# Designing a nanobody against a DUF4333 protein

The target is a DUF4333 domain-containing protein from Nocardiaceae, possibly represented here by just one domain.

Target sequence: MRARPVTPSTALTGGIAEIACENAIEDQLKAPSTADFPDTNSKRISGGAFDVRGIVDSENAFGGTVRNYFGCTVAPAGYDKHRVTVNELTNN

Starting nanobody: EVQLQASGGGLVQAGGSLRLSCAASRSIPDIRRSGWYRQAPGKQRELVASINSGGIISYPDSVKGRFAISRDNAENTVYLQMNSLKPEDTAVYYCNTFTLERDDFWGQGTQVTVSS

Folding the sequences together gives this model.
Amino acid sequence: MRARPVTPSTALTGGIAEIACENAIEDQLKAPSTADFPDTNSKRISGGAFDVRGIVDSENAFGGTVRNYFGCTVAPAGYDKHRVTVNELTNN
Amino acid sequence: EVQLQASGGGLVQAGGSLRLSCAASRSIPDIRRSGWYRQAPGKQRELVASINSGGIISYPDSVKGRFAISRDNAENTVYLQMNSLKPEDTAVYYCNTFTLERDDFWGQGTQVTVSS
Repeated sequence: MRARPVTPSTALTGGIAEIACENAIEDQLKAPSTADFPDTNSKRISGGAFDVRGIVDSENAFGGTVRNYFGCTVAPAGYDKHRVTVNELTNN
Repeated sequence: EVQLQASGGGLVQAGGSLRLSCAASRSIPDIRRSGWYRQAPGKQRELVASINSGGIISYPDSVKGRFAISRDNAENTVYLQMNSLKPEDTAVYYCNTFTLERDDFWGQGTQVTVSS
């Protein structure tokens, strides 16, 4: 039997998953610096991963506000590494 | 195999300065953004500085003018210079690197404590 290793301080949490997802969403926006995330939430799912969903408001090329709805899966991918998959980014 | 190591935290009096370092164990290809976040007890982790691959830097109003992020690509290191420190800056500080492949790397935290 091996002794259990000390839990790393950067283990994937809902808060970390939300940050990672928002970073991935900003990367896809036309004006990322204008992005505002009024409602980001996460739910733990199997495998230590998180389902992250929310709303992002950003400016289009003409100065108008566009609202997008987003969803990501954020999963552990190493000791202090996580992988983000963007599942949804849709506007109205 | 990439690991980020944050260092440089400590105890400092209000008005003082600290310099944090975030060293990567090896070069990270295709960096999209690097940044510093902080988390005080009972609060959510918040961004305090970011720098993207094109050198665009962002700060929240709470630290603008007092903190400066910089990057040394030859040393695989990102720095945070913190000046005019206030007690409300007390937190654990974490560095982060996000890549084009959407890998999200975090360093272990370094404690910054600012006494009045």

Structures and binding changes alike come from a computational model that assesses predicted interfaces, not from measurement. Numbering is sequential along each chain, without an antibody scheme.

The target's site combines a helical face, including I16, I19, N23, E26 and D27, with a strand running through K81 to V86. The starting nanobody's CDR3 follows that strand, its CDR1 meets the acidic helix residues, and its framework covers the isoleucines. Each round mutates the reference, meaning the best design so far.

## Round 1: R102K

Q: What does R102K do in the binder's CDR3?

A: It is predicted to diminish binding, so the starting design remains the reference. Lysine keeps the backbone hydrogen bond with target V84 but trades contact with V86 for A24. Since the charge is unchanged, arginine's longer reach may be what helps in this setting.

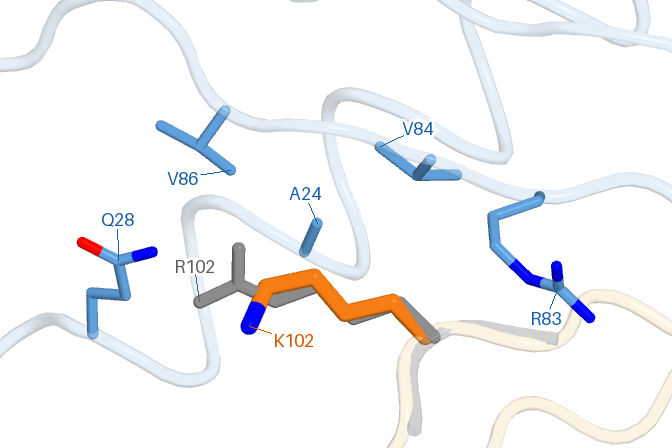
R102K near target A24, Q28, V84 and V86, with the old side chain gray, the new one orange and target residues blue. Dashes in these pictures mark polar contacts in a single prediction; the discussion ignores those that don't recur across predictions.

## Round 2: F98S/F105E

Q: What if F98S/F105E makes two CDR3 aromatics polar?

A: Predicted affinity falls sharply, and the pair is dropped. In the reference, binder F98 rests against target N23, A24 and V84, and binder F105 against K81. The variant cannot be placed reliably, so lost nonpolar packing is only a plausible explanation.

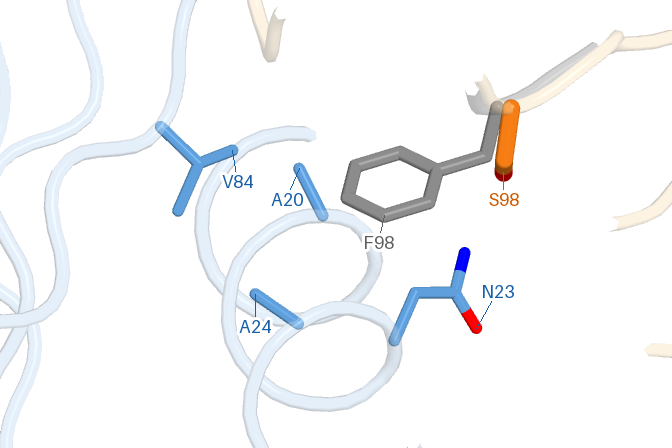
F98S, overlaid on the reference pose, near target A20, N23, A24 and V84.

## Round 3: N96Y/F105D

Q: How does N96Y/F105D fare in CDR3?

A: The calculation strongly disfavors it. Binder N96 only grazes target N23, while binder F105 lies against K81. Tyrosine may crowd the helix, and aspartate may cover lysine's hydrocarbon stem poorly, but the variant's position is too uncertain to tell.

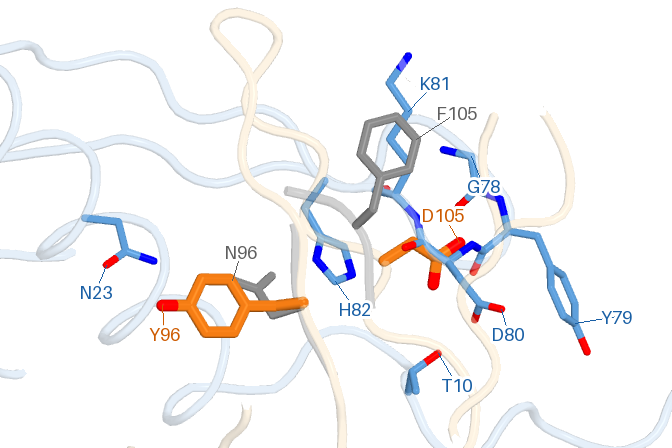
N96Y/F105D, overlaid on the reference pose, near target N23, D80 and K81.

## Round 4: N96Q/E101W

Q: What follows from N96Q/E101W, which enlarges two CDR3 side chains?

A: The pair is computed to be highly unfavorable. Binder N96 and E101 merely brush target N23 and R83, respectively. Those light contacts do not explain the loss, and the variant has no dependable bound structure to inspect.

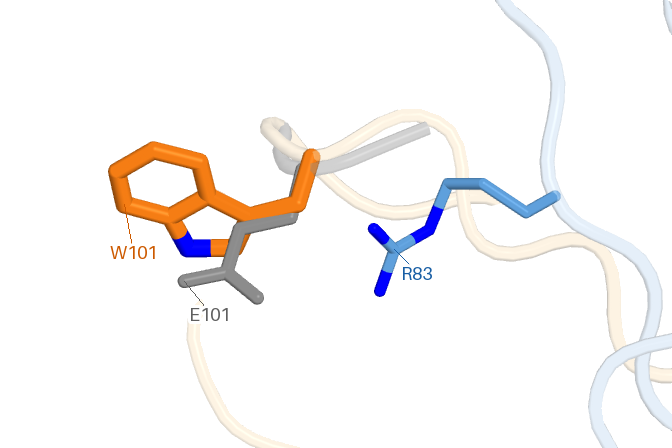
E101W, overlaid on the reference pose, beside target R83.

## Round 5: R32G/D103L

Q: What happens when R32G/D103L removes charges from CDR1 and CDR3?

A: Predicted affinity falls. Glycine gives up binder R32's packing and salt bridge with target D27. Leucine touches target R83 but cannot reproduce binder D103's salt bridges with K81 and R83. Binder R102 also loses target V86. Any of these losses could contribute.

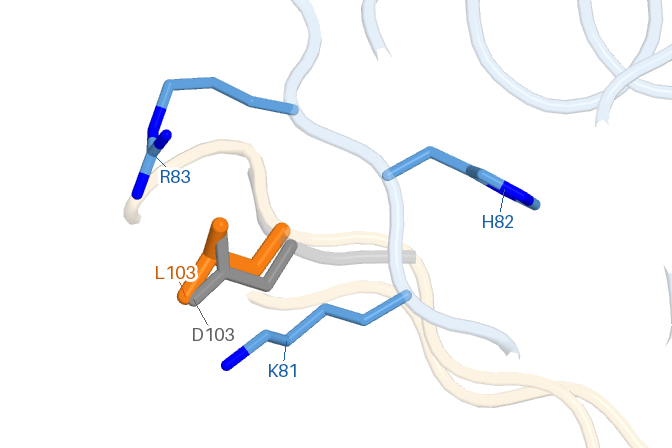
D103L beside target K81, H82 and R83.

## Round 6: F98Y/F105I

Q: How does CDR3 respond to F98Y/F105I?

A: The pair is disfavored by the calculation. It adds a hydroxyl to the ring facing target N23, A24 and V84, and puts a branched side chain where phenylalanine meets K81. The new contacts are uncertain, leaving the cause open.

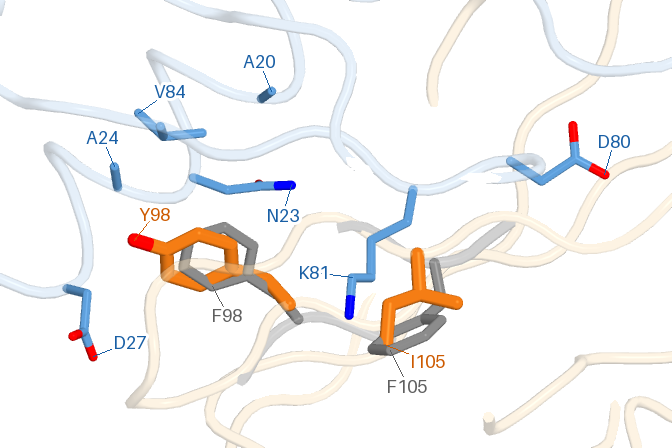
F98Y/F105I with target N23, A24, K81 and V84.

## Round 7: E101Y/F105D

Q: What is the effect of E101Y/F105D in CDR3?

A: It is predicted to diminish binding greatly, and the starting design stays the reference. Binder E101 hardly reaches target R83, whereas binder F105 leans on K81. No trustworthy placement emerges. Every variant with an acid at 105 fares badly, perhaps through repulsion from target D80, though each carries another mutation.

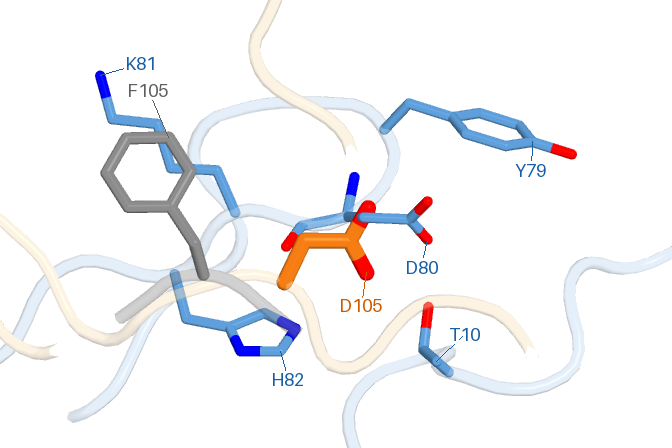
F105D, overlaid on the reference pose, near target Y79, D80, K81 and H82.

## Round 8: R32L/D104S

Q: What does R32L/D104S do across CDR1 and CDR3?

A: Predicted affinity rises sharply, and both mutations enter the reference. Leucine stays against target D27 without the salt bridge. Serine keeps the backbone hydrogen bond to target H82 while shedding aspartate's other contacts with H82 and A20. Binder D103 also settles against target R83.

One possible reason is that burying aspartate's charge beside target A20 costs more than its contacts repay. Neither mutation is tested alone, however.

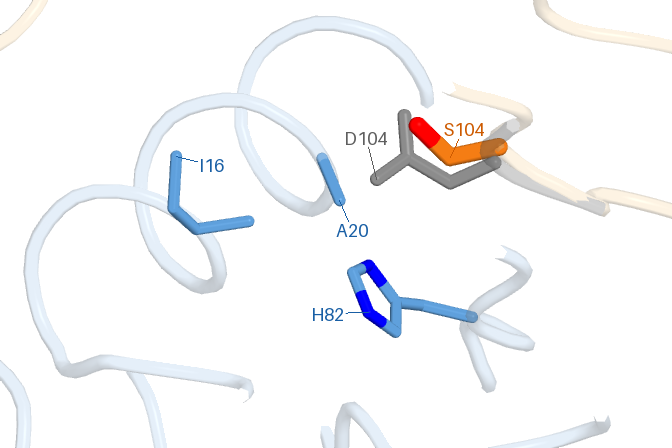
D104S near target I16, A20 and H82.

## Round 9: L32T

Q: What comes of L32T in CDR1?

A: It is predicted to boost binding and is carried forward. Threonine keeps contact with target D27 and adds a hydrogen bond that leucine's side chain cannot make. A small hydroxyl donor plausibly suits this carboxylate. Binder R33 also gains packing against target N23 and E26, while framework R45 trades target I19 for T10.

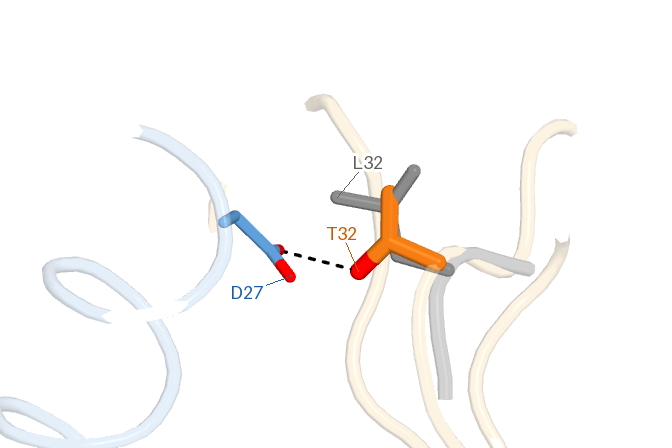
L32T beside target D27.

## Round 10: T32R/R102K

Q: How does T32R/R102K, in CDR1 and CDR3, compare with the reference?

A: It is strongly disfavored by the calculation. Arginine restores the salt bridge to target D27, but neighboring binder R33 loses its own, suggesting competition for the same acid. Lysine again lacks contact with target V86. R102K is unfavorable alone in round 1, so the blame may be shared.

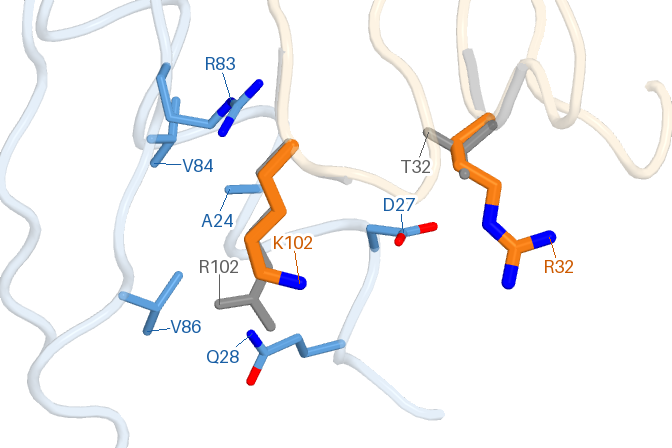
T32R/R102K with target D27, Q28, V84 and V86.

## Round 11: R33H/F98G

Q: What if R33H/F98G shortens side chains in CDR1 and CDR3?

A: Predicted affinity falls steeply. Histidine hydrogen-bonds to target N23 but lacks arginine's salt bridges with E26 and D27. Glycine makes no lasting contact where binder F98 spans target N23, A24, D27 and V84. Both charge pairing and packing disappear, and their costs cannot be separated.

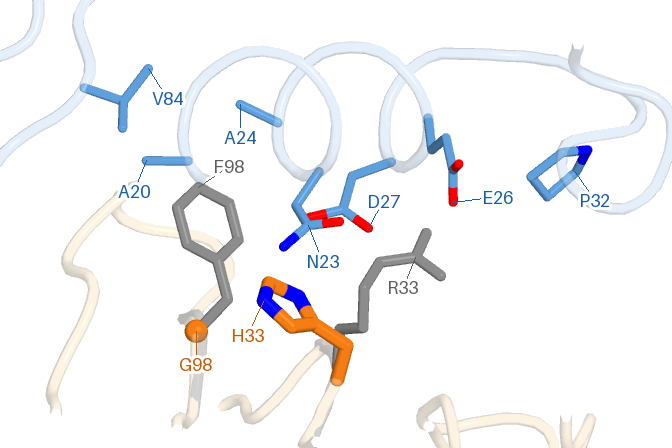
R33H/F98G near target N23, A24, E26, D27 and V84.

## Round 12: N96Q/F98Y

Q: What results from N96Q/F98Y in CDR3?

A: This pair is computed to be very unfavorable. Binder N96 skims target N23, which binder F98 also touches. Enlarging both may overfill the space against the helix, although the model gives no reliable arrangement to confirm that.

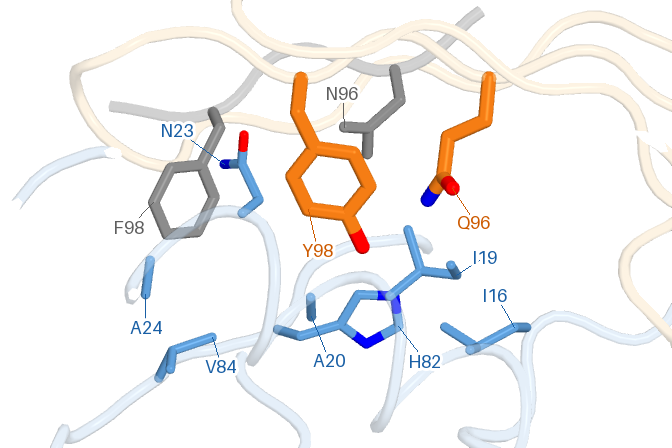
N96Q/F98Y near target A20, N23, A24 and V84.

## Round 13: T32L/D103S

Q: Where does T32L/D103S, in CDR1 and CDR3, take the design?

A: It is predicted to diminish binding substantially, so the reference stands. Leucine forfeits the hydrogen bond to target D27, undoing round 9, and binder R33 loses its salt bridge there. Serine still touches target K81 but loses aspartate's packing and charge pairing with R83, which may add to the cost.

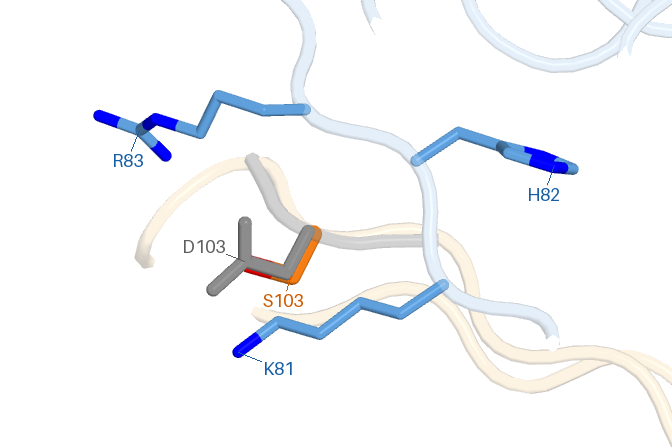
D103S beside target K81, H82 and R83.

## Round 14: D103Y/F105M

Q: What does D103Y/F105M do where CDR3 follows the target strand?

A: The calculation favors it, and it becomes the reference. Tyrosine gives up the salt bridge with target R83 but lies against K81 and R83 and reaches A77. Methionine preserves contact with target K81. A ring covering the long stems of these basic residues may repay the lost charge pairing, though methionine could also contribute. The gain comes despite binder I56 and Q108 losing target S33 and S9, respectively.

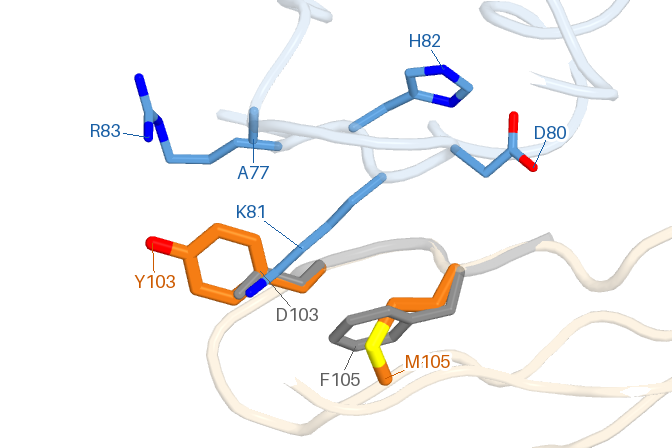
D103Y/F105M with target A77, K81 and R83.

## Round 15: N52D/N96S

Q: How does N52D/N96S fare in CDR2 and CDR3?

A: Predicted affinity falls, and neither mutation is kept. Binder N52 and N96 lightly touch target P32 and N23, respectively, while their replacements make no persistent contact. Framework R45 also loses its packing against target T10. These small changes do not clearly explain the decline.

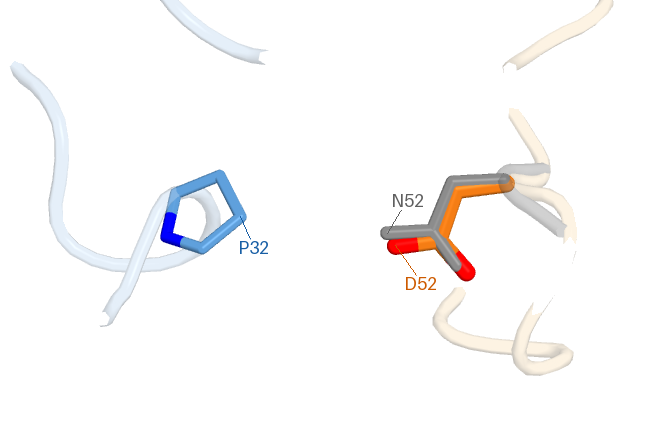
N52D near target P32.

## Round 16: R102K/Y103F

Q: What happens with R102K/Y103F at adjacent CDR3 positions?

A: Predicted affinity is essentially unchanged, and the reference is retained. Phenylalanine meets target A77, K81 and R83 just as tyrosine does, suggesting the hydroxyl is dispensable. Here lysine keeps both target V84 and V86, which may explain why its earlier penalty is not apparent. The mutations could also offset each other.

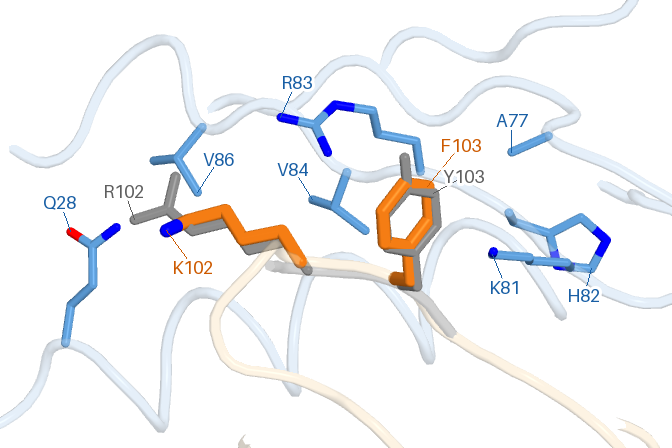
R102K/Y103F with target A77, K81, R83, V84 and V86.

## The resulting design: R32T/D103Y/D104S/F105M

The best design comes from round 14 and includes the gains of rounds 8 and 9. Its interface is modelled with confidence, and its predicted binding is far stronger than that of the starting nanobody.

Final sequence: EVQLQASGGGLVQAGGSLRLSCAASRSIPDITRSGWYRQAPGKQRELVASINSGGIISYPDSVKGRFAISRDNAENTVYLQMNSLKPEDTAVYYCNTFTLERYSMWGQGTQVTVSS

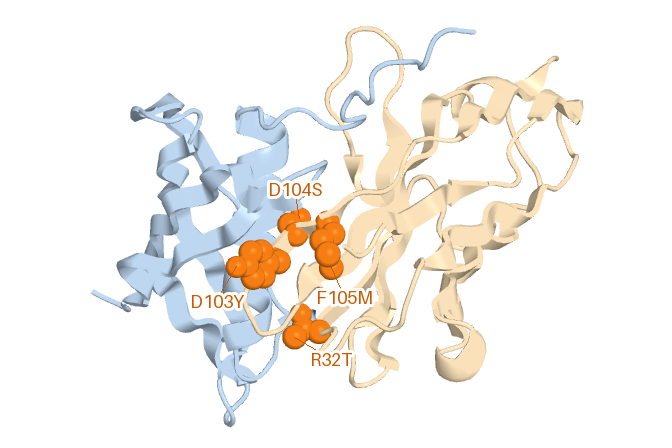
The final complex, with the target pale blue, the binder pale orange and the R32T/D103Y/D104S/F105M side chains as orange spheres.

## What this target wants from a binder

Along the target strand, the predictions favor backbone hydrogen bonds from binder positions 102, 104 and 106 to target V84, H82 and D80. The preferred side chains are arginine at 102, reaching target V86, an aromatic at 103, a small neutral serine at 104 and a nonpolar methionine at 105. The evidence for 103 to 105 comes from paired mutations.

On the helical face, the calculation favors binder T32 hydrogen-bonding to target D27, binder R33 pairing with E26 and D27, and binder F98 bridging helix and strand. Framework Y37, R45 and W106 together cover target I16 and I19, though no round mutates them.

The predictions argue against an acid at binder position 105, arginine at 32 beside R33, leucine or serine at 103, and replacement of R33, N96 or F98. These warnings also rest on paired mutations, several with uncertain structures.